Student: The target is a STAS domain-containing protein from Geodermatophilus: MLHTHDRALVATLDRSAGTIRVSGHLTSLGADLVRGTADQLRSDGHLRVTLDVRGVRAADDEGWAVLRELHRDFRRDGGELLIRG

The starting binder is a nanobody: QVQLVESGGGLAKPGGSLRLSCVATGTNFRIAILGWYRQAPGKDRELVAEIYASGRTNYADSVKGRFTISRDDAKNAVYLQMSDLKSEDTAVYYCNIDGIGRRGGSVYFYDYWGQGTRVTVSS

Structure prediction before any mutation:
């Protein structure tokens, strides 16, 4: 049996620009991957990070909740997560 | 339409306790960041506590160890348990819902505020 529902979020990181481009399925697991990547960029000194979600084909509520939390975390820390949709 | 109804405010003595409640209708509580803010006379509104959908919390330094925020997504409710109250906690307390959504393929943010509930701590 093929696992046709085991789709993952694919993330491409442009470290010099501070940009994360994502495609695929935005579930809580996929959004946690984005959180880790964005946190690493912030730890590396990127106060402003662009998250491009235009390639997201499907999302659930928990995936969106994680992105909202991440956006708030950046703002609380004096930075910004710019979400391109 | 979204409605937020705060309750549980009132008069307390220093060292006392109060529990604030906020119940929402007309919105998806489960994906939102829920918060309590307060505004004392002559001061700007400030964050007191917030709780994420994941259950993670953040607190203002002035209330850490004394206040606890919690959420009940099944009841669309957020609570603030206030203990060891001090006169500087006197303020109007506001409930806040801050969320993210997608409409027509585009991402948007939204937030809603309650009308406030007054807490007075008198020595």
């Amino acid at each position: 049996m093929l696992h046709t529902h085991d789709r993952a979020l694919v993330a491409t990181l442009d470290r010099s620009a501070g940009t994360i481009r994502v495609s695929g399925h935005l579930t809580s697991l996929g959004a946690d991957l984005v959180r880790g990547t964005a946190d690493q960029l912030r730890s590396d000194g990127h106060l402003r990070v662009t998250l491009d979600v235009r390639g997201v084909r499907a999302a659930d509520d928990e995936g969106w909740a994680v992105l909202r939390e991440l956006h708030r975390d950046f703002r609380r820390d004096g930075g910004e997560l710019l979400i391109r949709g | 339409q979204v409605q937020l109804v705060e309750s549980g405010g009132g008069l307390a003595k220093p060292g006392g306790s109060l529990r604030l409640s906020c119940v929402a209708t007309g919105t998806n509580f489960r994906i939102a960041i829920l918060g309590w803010y307060r505004q004392a006379p002559g001061k700007d509104r400030e964050l007191v506590a917030e709780i994420y959908a994941s259950g993670r919390t953040n607190y203002a330094d002035s209330v850490k160890g004394r206040f606890t925020i919690s959420r009940d997504d099944a009841k669309n409710a957020v609570y603030l348990q206030m203990s060891d109250l001090k006169s500087e906690d006197t303020a109007v307390y506001y409930c806040n819902i801050d969320g993210i959504g997608r409409r027509g393929g585009s991402v948007y943010f939204y937030d809603y505020w309650g009308q406030g509930t007054r807490v007075t701590v008198s020595s």

Where do they meet?

Tutor: Mostly along the target's helical stretch from D61 to R76, plus strand residue I83 and loop residues V53, V56 and G85. All structures and binding outcomes here are computed, with no experiment behind them. Numbering runs sequentially along each chain, without an antibody scheme. Each round mutates the parent, the best design so far.

Student: Suppose the nanobody gets S106G, in CDR3. What happens to binding?

Tutor: Predicted binding stays put, so the parent stands. Serine only grazes the target's G85, and glycine does likewise, suggesting that this side chain contributes little. Binder F109 loses its packing against target I83, at no evident cost.

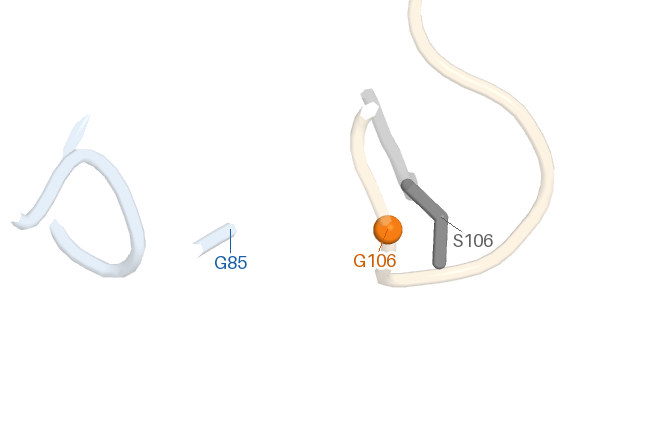
S106G beside target G85, with the old side chain gray, the new one orange and target residues blue. Here and below, any dashes link polar atoms that lie close in one sampled model; the text follows the consensus of the predictions, so the two can differ.

Student: Tighter or looser binding after F109W, also in CDR3?

Tutor: Neither, really, in the prediction, and it isn't kept. Tryptophan rests against target R68, H71 and I83, just as phenylalanine does, although binder V107 loses touch with I83. There seems to be room for a larger aromatic, but no reward.

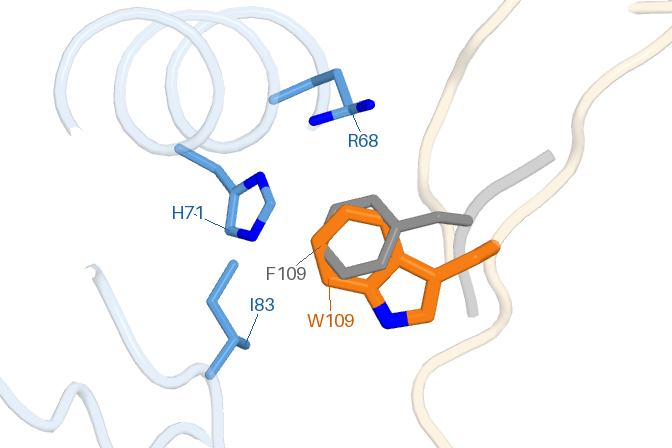
F109W with target R68, H71 and I83.

Student: Is G55R, in CDR2, predicted to strengthen or weaken binding?

Tutor: To strengthen it, and this becomes the parent. Neither glycine nor arginine makes a lasting contact with the target here, so the contacts don't explain the gain.

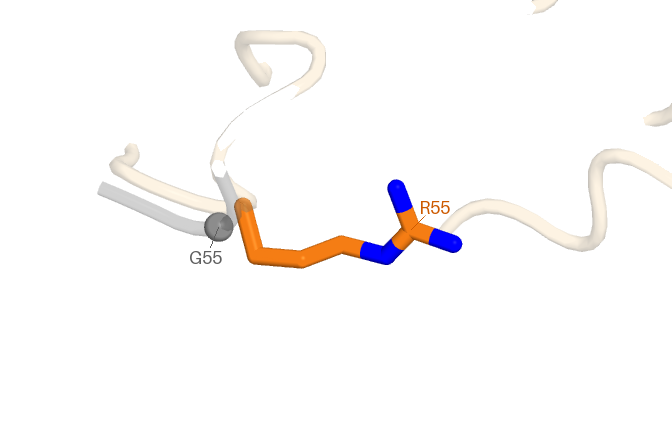
G55R, with no target residue near enough to draw.

Student: What happens with Y52R and R56S together in CDR2?

Tutor: Predicted binding decreases, so both are dropped. Y52 packs against target E69 and R72 and hydrogen-bonds to D73. Arginine forms a salt bridge with D73, but sits near the target's positive R35 and R76. Serine gives up R56's salt bridges to E69 and D73, while binder S54 and N58 lose contacts too. Repulsion and lost pairing may each contribute, but this round can't separate them.

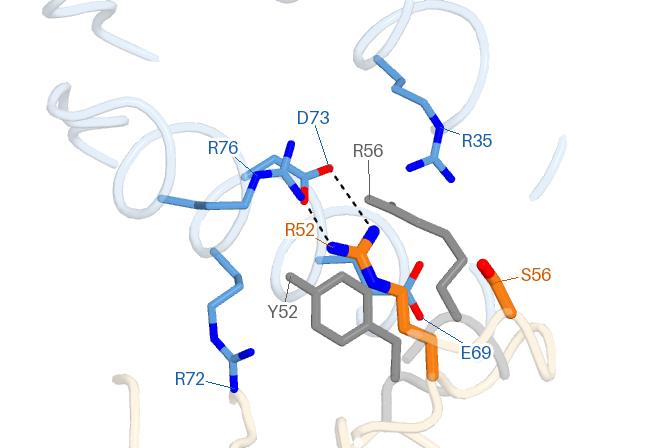
Y52R and R56S with target R35, E69, R72, D73 and R76.

Student: Tighter or looser after N58Y, further along CDR2?

Tutor: Tighter, as modelled, and it joins G55R in the parent. Both asparagine and tyrosine lie against target R76, but an aromatic ring plausibly offers a better surface for arginine's flat, charged end. Binder I33 also gains packing against target E69.

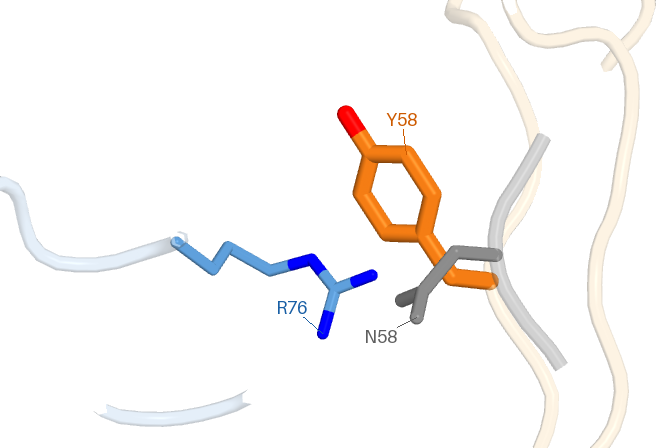
N58Y beside target R76.

Student: Is Y52F expected to strengthen or weaken binding?

Tutor: To weaken it, so tyrosine stays. Phenylalanine still lies against target E69 and R72, but loses the packing with D73 and the hydrogen bonds to D73 and R76. Binder I33 also slips off E69. Since the mutation removes only the hydroxyl, that group appears to secure the ring among these charged residues.

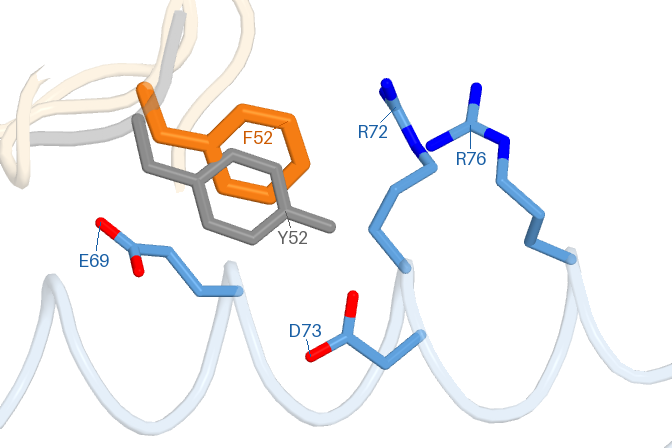
Y52F with target E69, R72, D73 and R76.

Student: What does R56A, in the same loop, do to binding?

Tutor: Predicted binding holds steady, and the parent is unchanged. Alanine loses the salt bridge to target D73, and binder S54 loses a hydrogen bond to target E69. Those interactions look dispensable, perhaps because other CDR2 residues still engage the same acids.

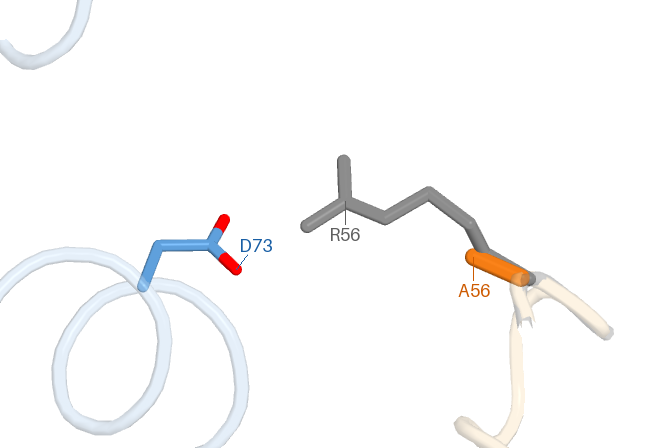
R56A beside target D73.

Student: Tighter or looser with F109Y, back in CDR3?

Tutor: Looser, by prediction, so it is set aside. In this parent, phenylalanine touches target R68 and H71, whereas tyrosine keeps only R68. Tryptophan is tolerated in the earlier round, so size alone is an unlikely cause. The polar hydroxyl may be poorly accommodated, shifting the ring away from H71.

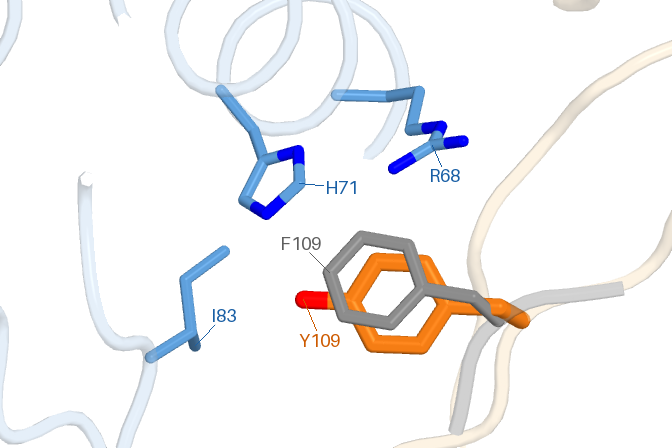
F109Y with target R68, H71 and I83.

Student: Is I31V, in CDR1, predicted to strengthen or weaken binding?

Tutor: Neither; predicted binding stays about the same, and the parent keeps isoleucine. That residue contacts target D61 and A65, while the shorter valine contacts D61 and W64. It looks like an even trade.

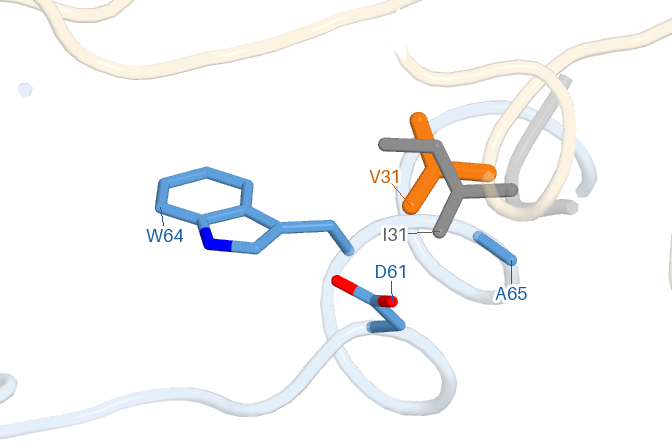
I31V with target D61, W64 and A65.

Student: Suppose E50Y in CDR2 comes with D98Y in CDR3. What happens?

Tutor: Predicted binding falls sharply, and neither is kept. In the parent, E50 forms salt bridges with target R72 and R76, and D98 with R68 and R72. The variant can't be placed reliably on the target, so its contacts are unknown. Swapping acids for bulky neutral rings probably spoils the charge match with those arginines, though neither mutation can be blamed individually.

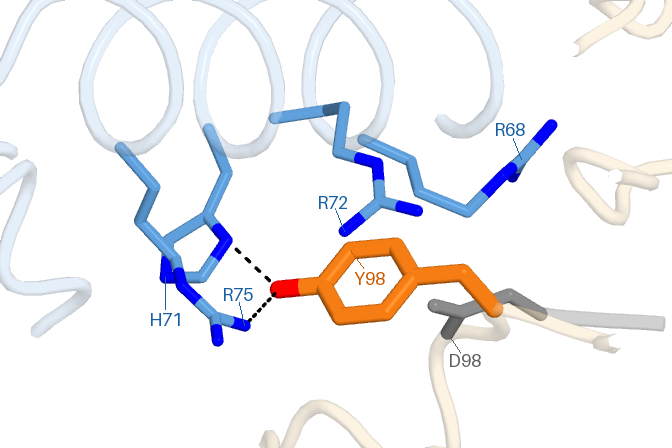
D98Y with target R68, H71, R72 and R75.

Student: Tighter or looser after I31S in CDR1 plus R56A in CDR2?

Tutor: Predicted to be tighter, and both enter the parent. Serine keeps isoleucine's contacts with target D61 and A65 and adds W64, while alanine again gives up the D73 salt bridge. Elsewhere, binder I100 gains target L67, binder V107 leaves W64, and binder S54 loses a hydrogen bond to E69. R56A alone makes little difference to the same parent, which points to I31S, by itself or in combination. A small polar residue may let the loops settle differently.

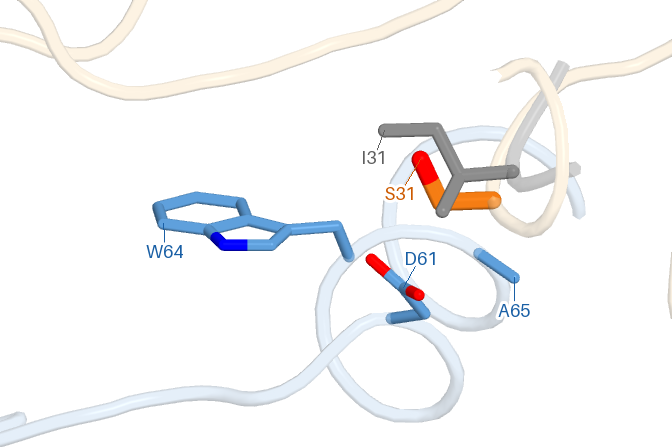
I31S with target D61, W64 and A65.

Student: Should R103I, in CDR3, strengthen or weaken binding?

Tutor: Neither, according to the prediction, so it isn't adopted. Arginine has no persistent contact with the target, nor does isoleucine, which may be why exchanging a charge for a hydrophobic group matters so little.

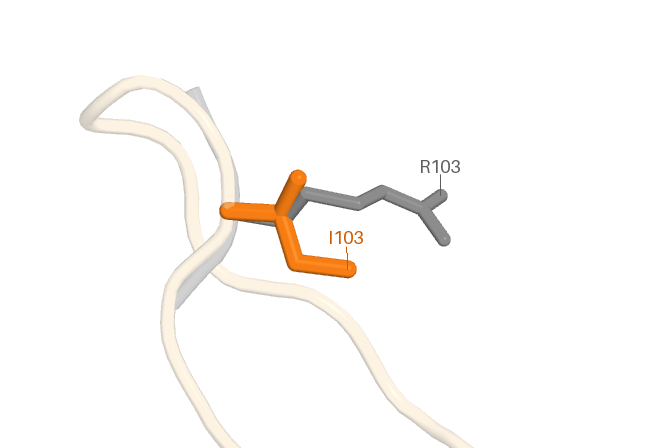
R103I, with no target residue close enough to show.

Student: What happens to binding with R102K next door?

Tutor: Computed binding is about level, and the parent stays. Arginine hydrogen-bonds to the target backbone at V53 and V56 and leans on W64. Lysine retains only the W64 packing, so a long, positive side chain seems sufficient without those bonds.

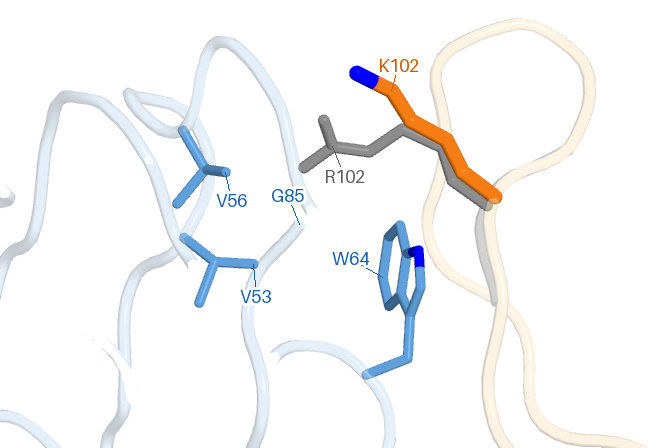
R102K with target V53, V56, W64 and G85.

Student: Tighter or looser with S31A and I33T, both in CDR1?

Tutor: Much looser, as modelled, and the pair is discarded. Alanine keeps target D61 but loses W64 and A65. Threonine keeps target R72 but loses R68 and E69. Binder E50 gains packing against R72, evidently without making up the difference. Thinner CDR1 packing along the helix is the likely cause, but each mutation's share is unknown.

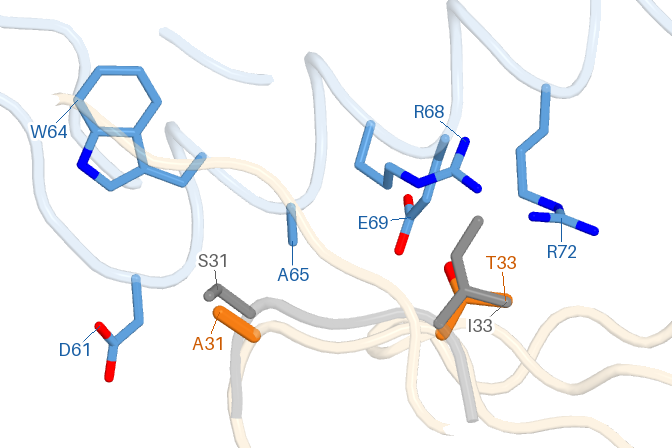
S31A and I33T with target D61, W64, A65, R68, E69 and R72.

Student: Is E50D, in CDR2, predicted to strengthen or weaken binding?

Tutor: Neither; the prediction hardly moves, and glutamate remains. The shorter aspartate still forms salt bridges with target R72 and R76, suggesting that charge matters more here than reach. Binder R30 loses its salt bridge to target D61 without an apparent penalty.

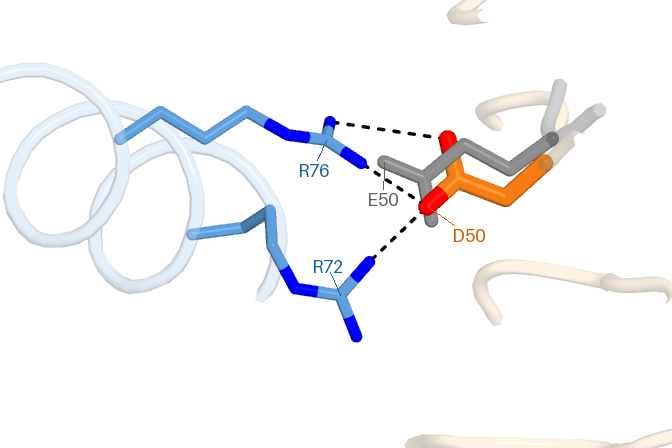
E50D with target R72 and R76.

Student: What happens if Y52R comes on its own?

Tutor: Predicted binding drops steeply, so the parent keeps Y52. Arginine touches target E69 and pairs with D73, but loses the ring's packing against R72. Where tyrosine hydrogen-bonds to target R76, there is now a like charge nearby. Binder S54 also loses its backbone hydrogen bond to E69. A new salt bridge seems poor compensation on a patch of mixed charge.

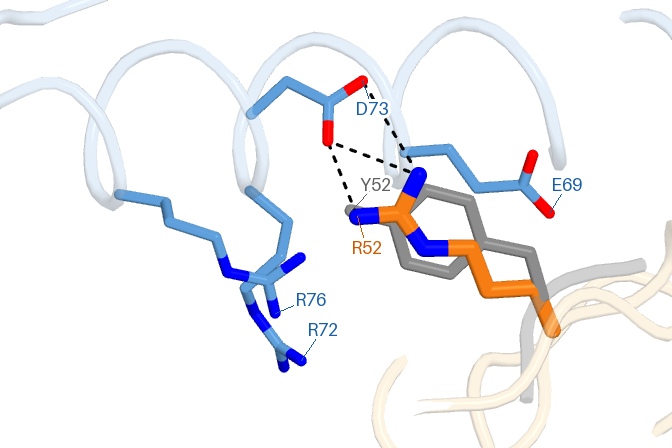
Y52R with target E69, R72, D73 and R76.

Student: Tighter or looser after Y58K, also in CDR2?

Tutor: Far looser in the prediction, and it isn't carried forward. The ring lying against target R76 gives way to a positive charge, which probably repels it. The changes spread: binder R30, S54 and I100 lose contacts with target D61, E69 and L67, respectively, although binder V107 regains W64.

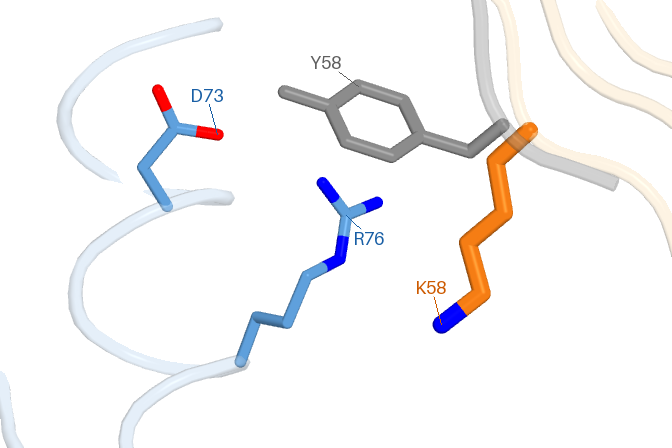
Y58K with target D73 and R76.

Student: Is I100F, in CDR3, expected to strengthen or weaken binding?

Tutor: It is expected to weaken it greatly, so isoleucine stays. Phenylalanine keeps the packing against target W64, L67 and R68 and even adds H71 and I83. Binder R30 loses its salt bridge to D61, but that also happens harmlessly with E50D. The contacts therefore don't explain the drop. One possibility is that the larger, rigid ring fits awkwardly, touching more while straining the interface.

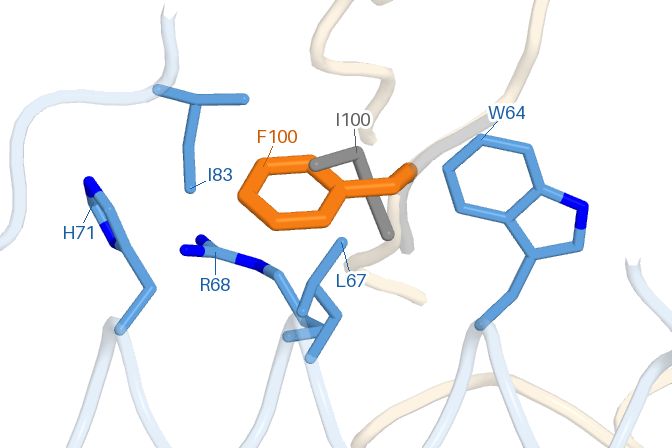
I100F with target W64, L67, R68, H71 and I83.

Student: Which design comes out best overall?

Tutor: The one carrying I31S, G55R, R56A and N58Y. Its predicted binding is far better than the starting design's, and its interface is modelled with confidence.

Its sequence is: QVQLVESGGGLAKPGGSLRLSCVATGTNFRSAILGWYRQAPGKDRELVAEIYASRATYYADSVKGRFTISRDDAKNAVYLQMSDLKSEDTAVYYCNIDGIGRRGGSVYFYDYWGQGTRVTVSS

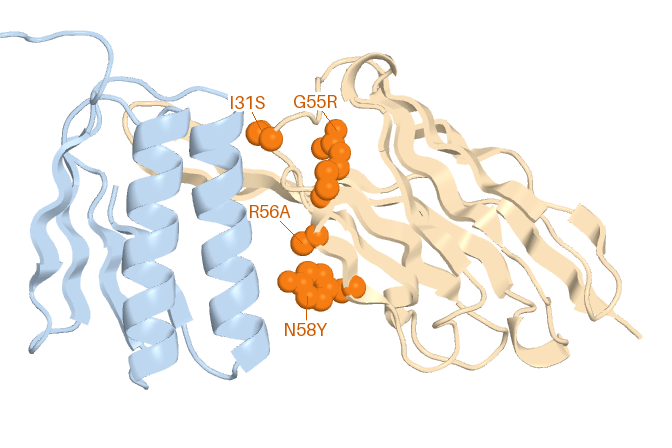
The final complex, with the target pale blue, the binder pale orange and side chains that differ from the start as orange spheres.

Student: So what does this target want from a binder?

Tutor: The predictions favor acids at binder positions 50 and 98, facing target R68, R72 and R76, with either glutamate or aspartate serving at 50. They favor tyrosine at 52, whose hydroxyl reaches target D73 and R76, and tyrosine at 58 against R76. The binder backbone at 53 and 54 holds target E69.

For packing along the helix, they favor isoleucine at binder position 100, phenylalanine or tryptophan at 109, and serine at 31 together with isoleucine at 33. Arginine at 55 helps for reasons the contacts leave open, while 56, 102, 103 and 106 tolerate the single mutations tried.

They disfavor positive residues at 52 or 58 near target R76, removing the hydroxyl at 52 or adding one at 109, replacing the acids at 50 and 98 together with tyrosines, trimming 31 and 33 together, and putting phenylalanine at 100, however much more of the target it touches.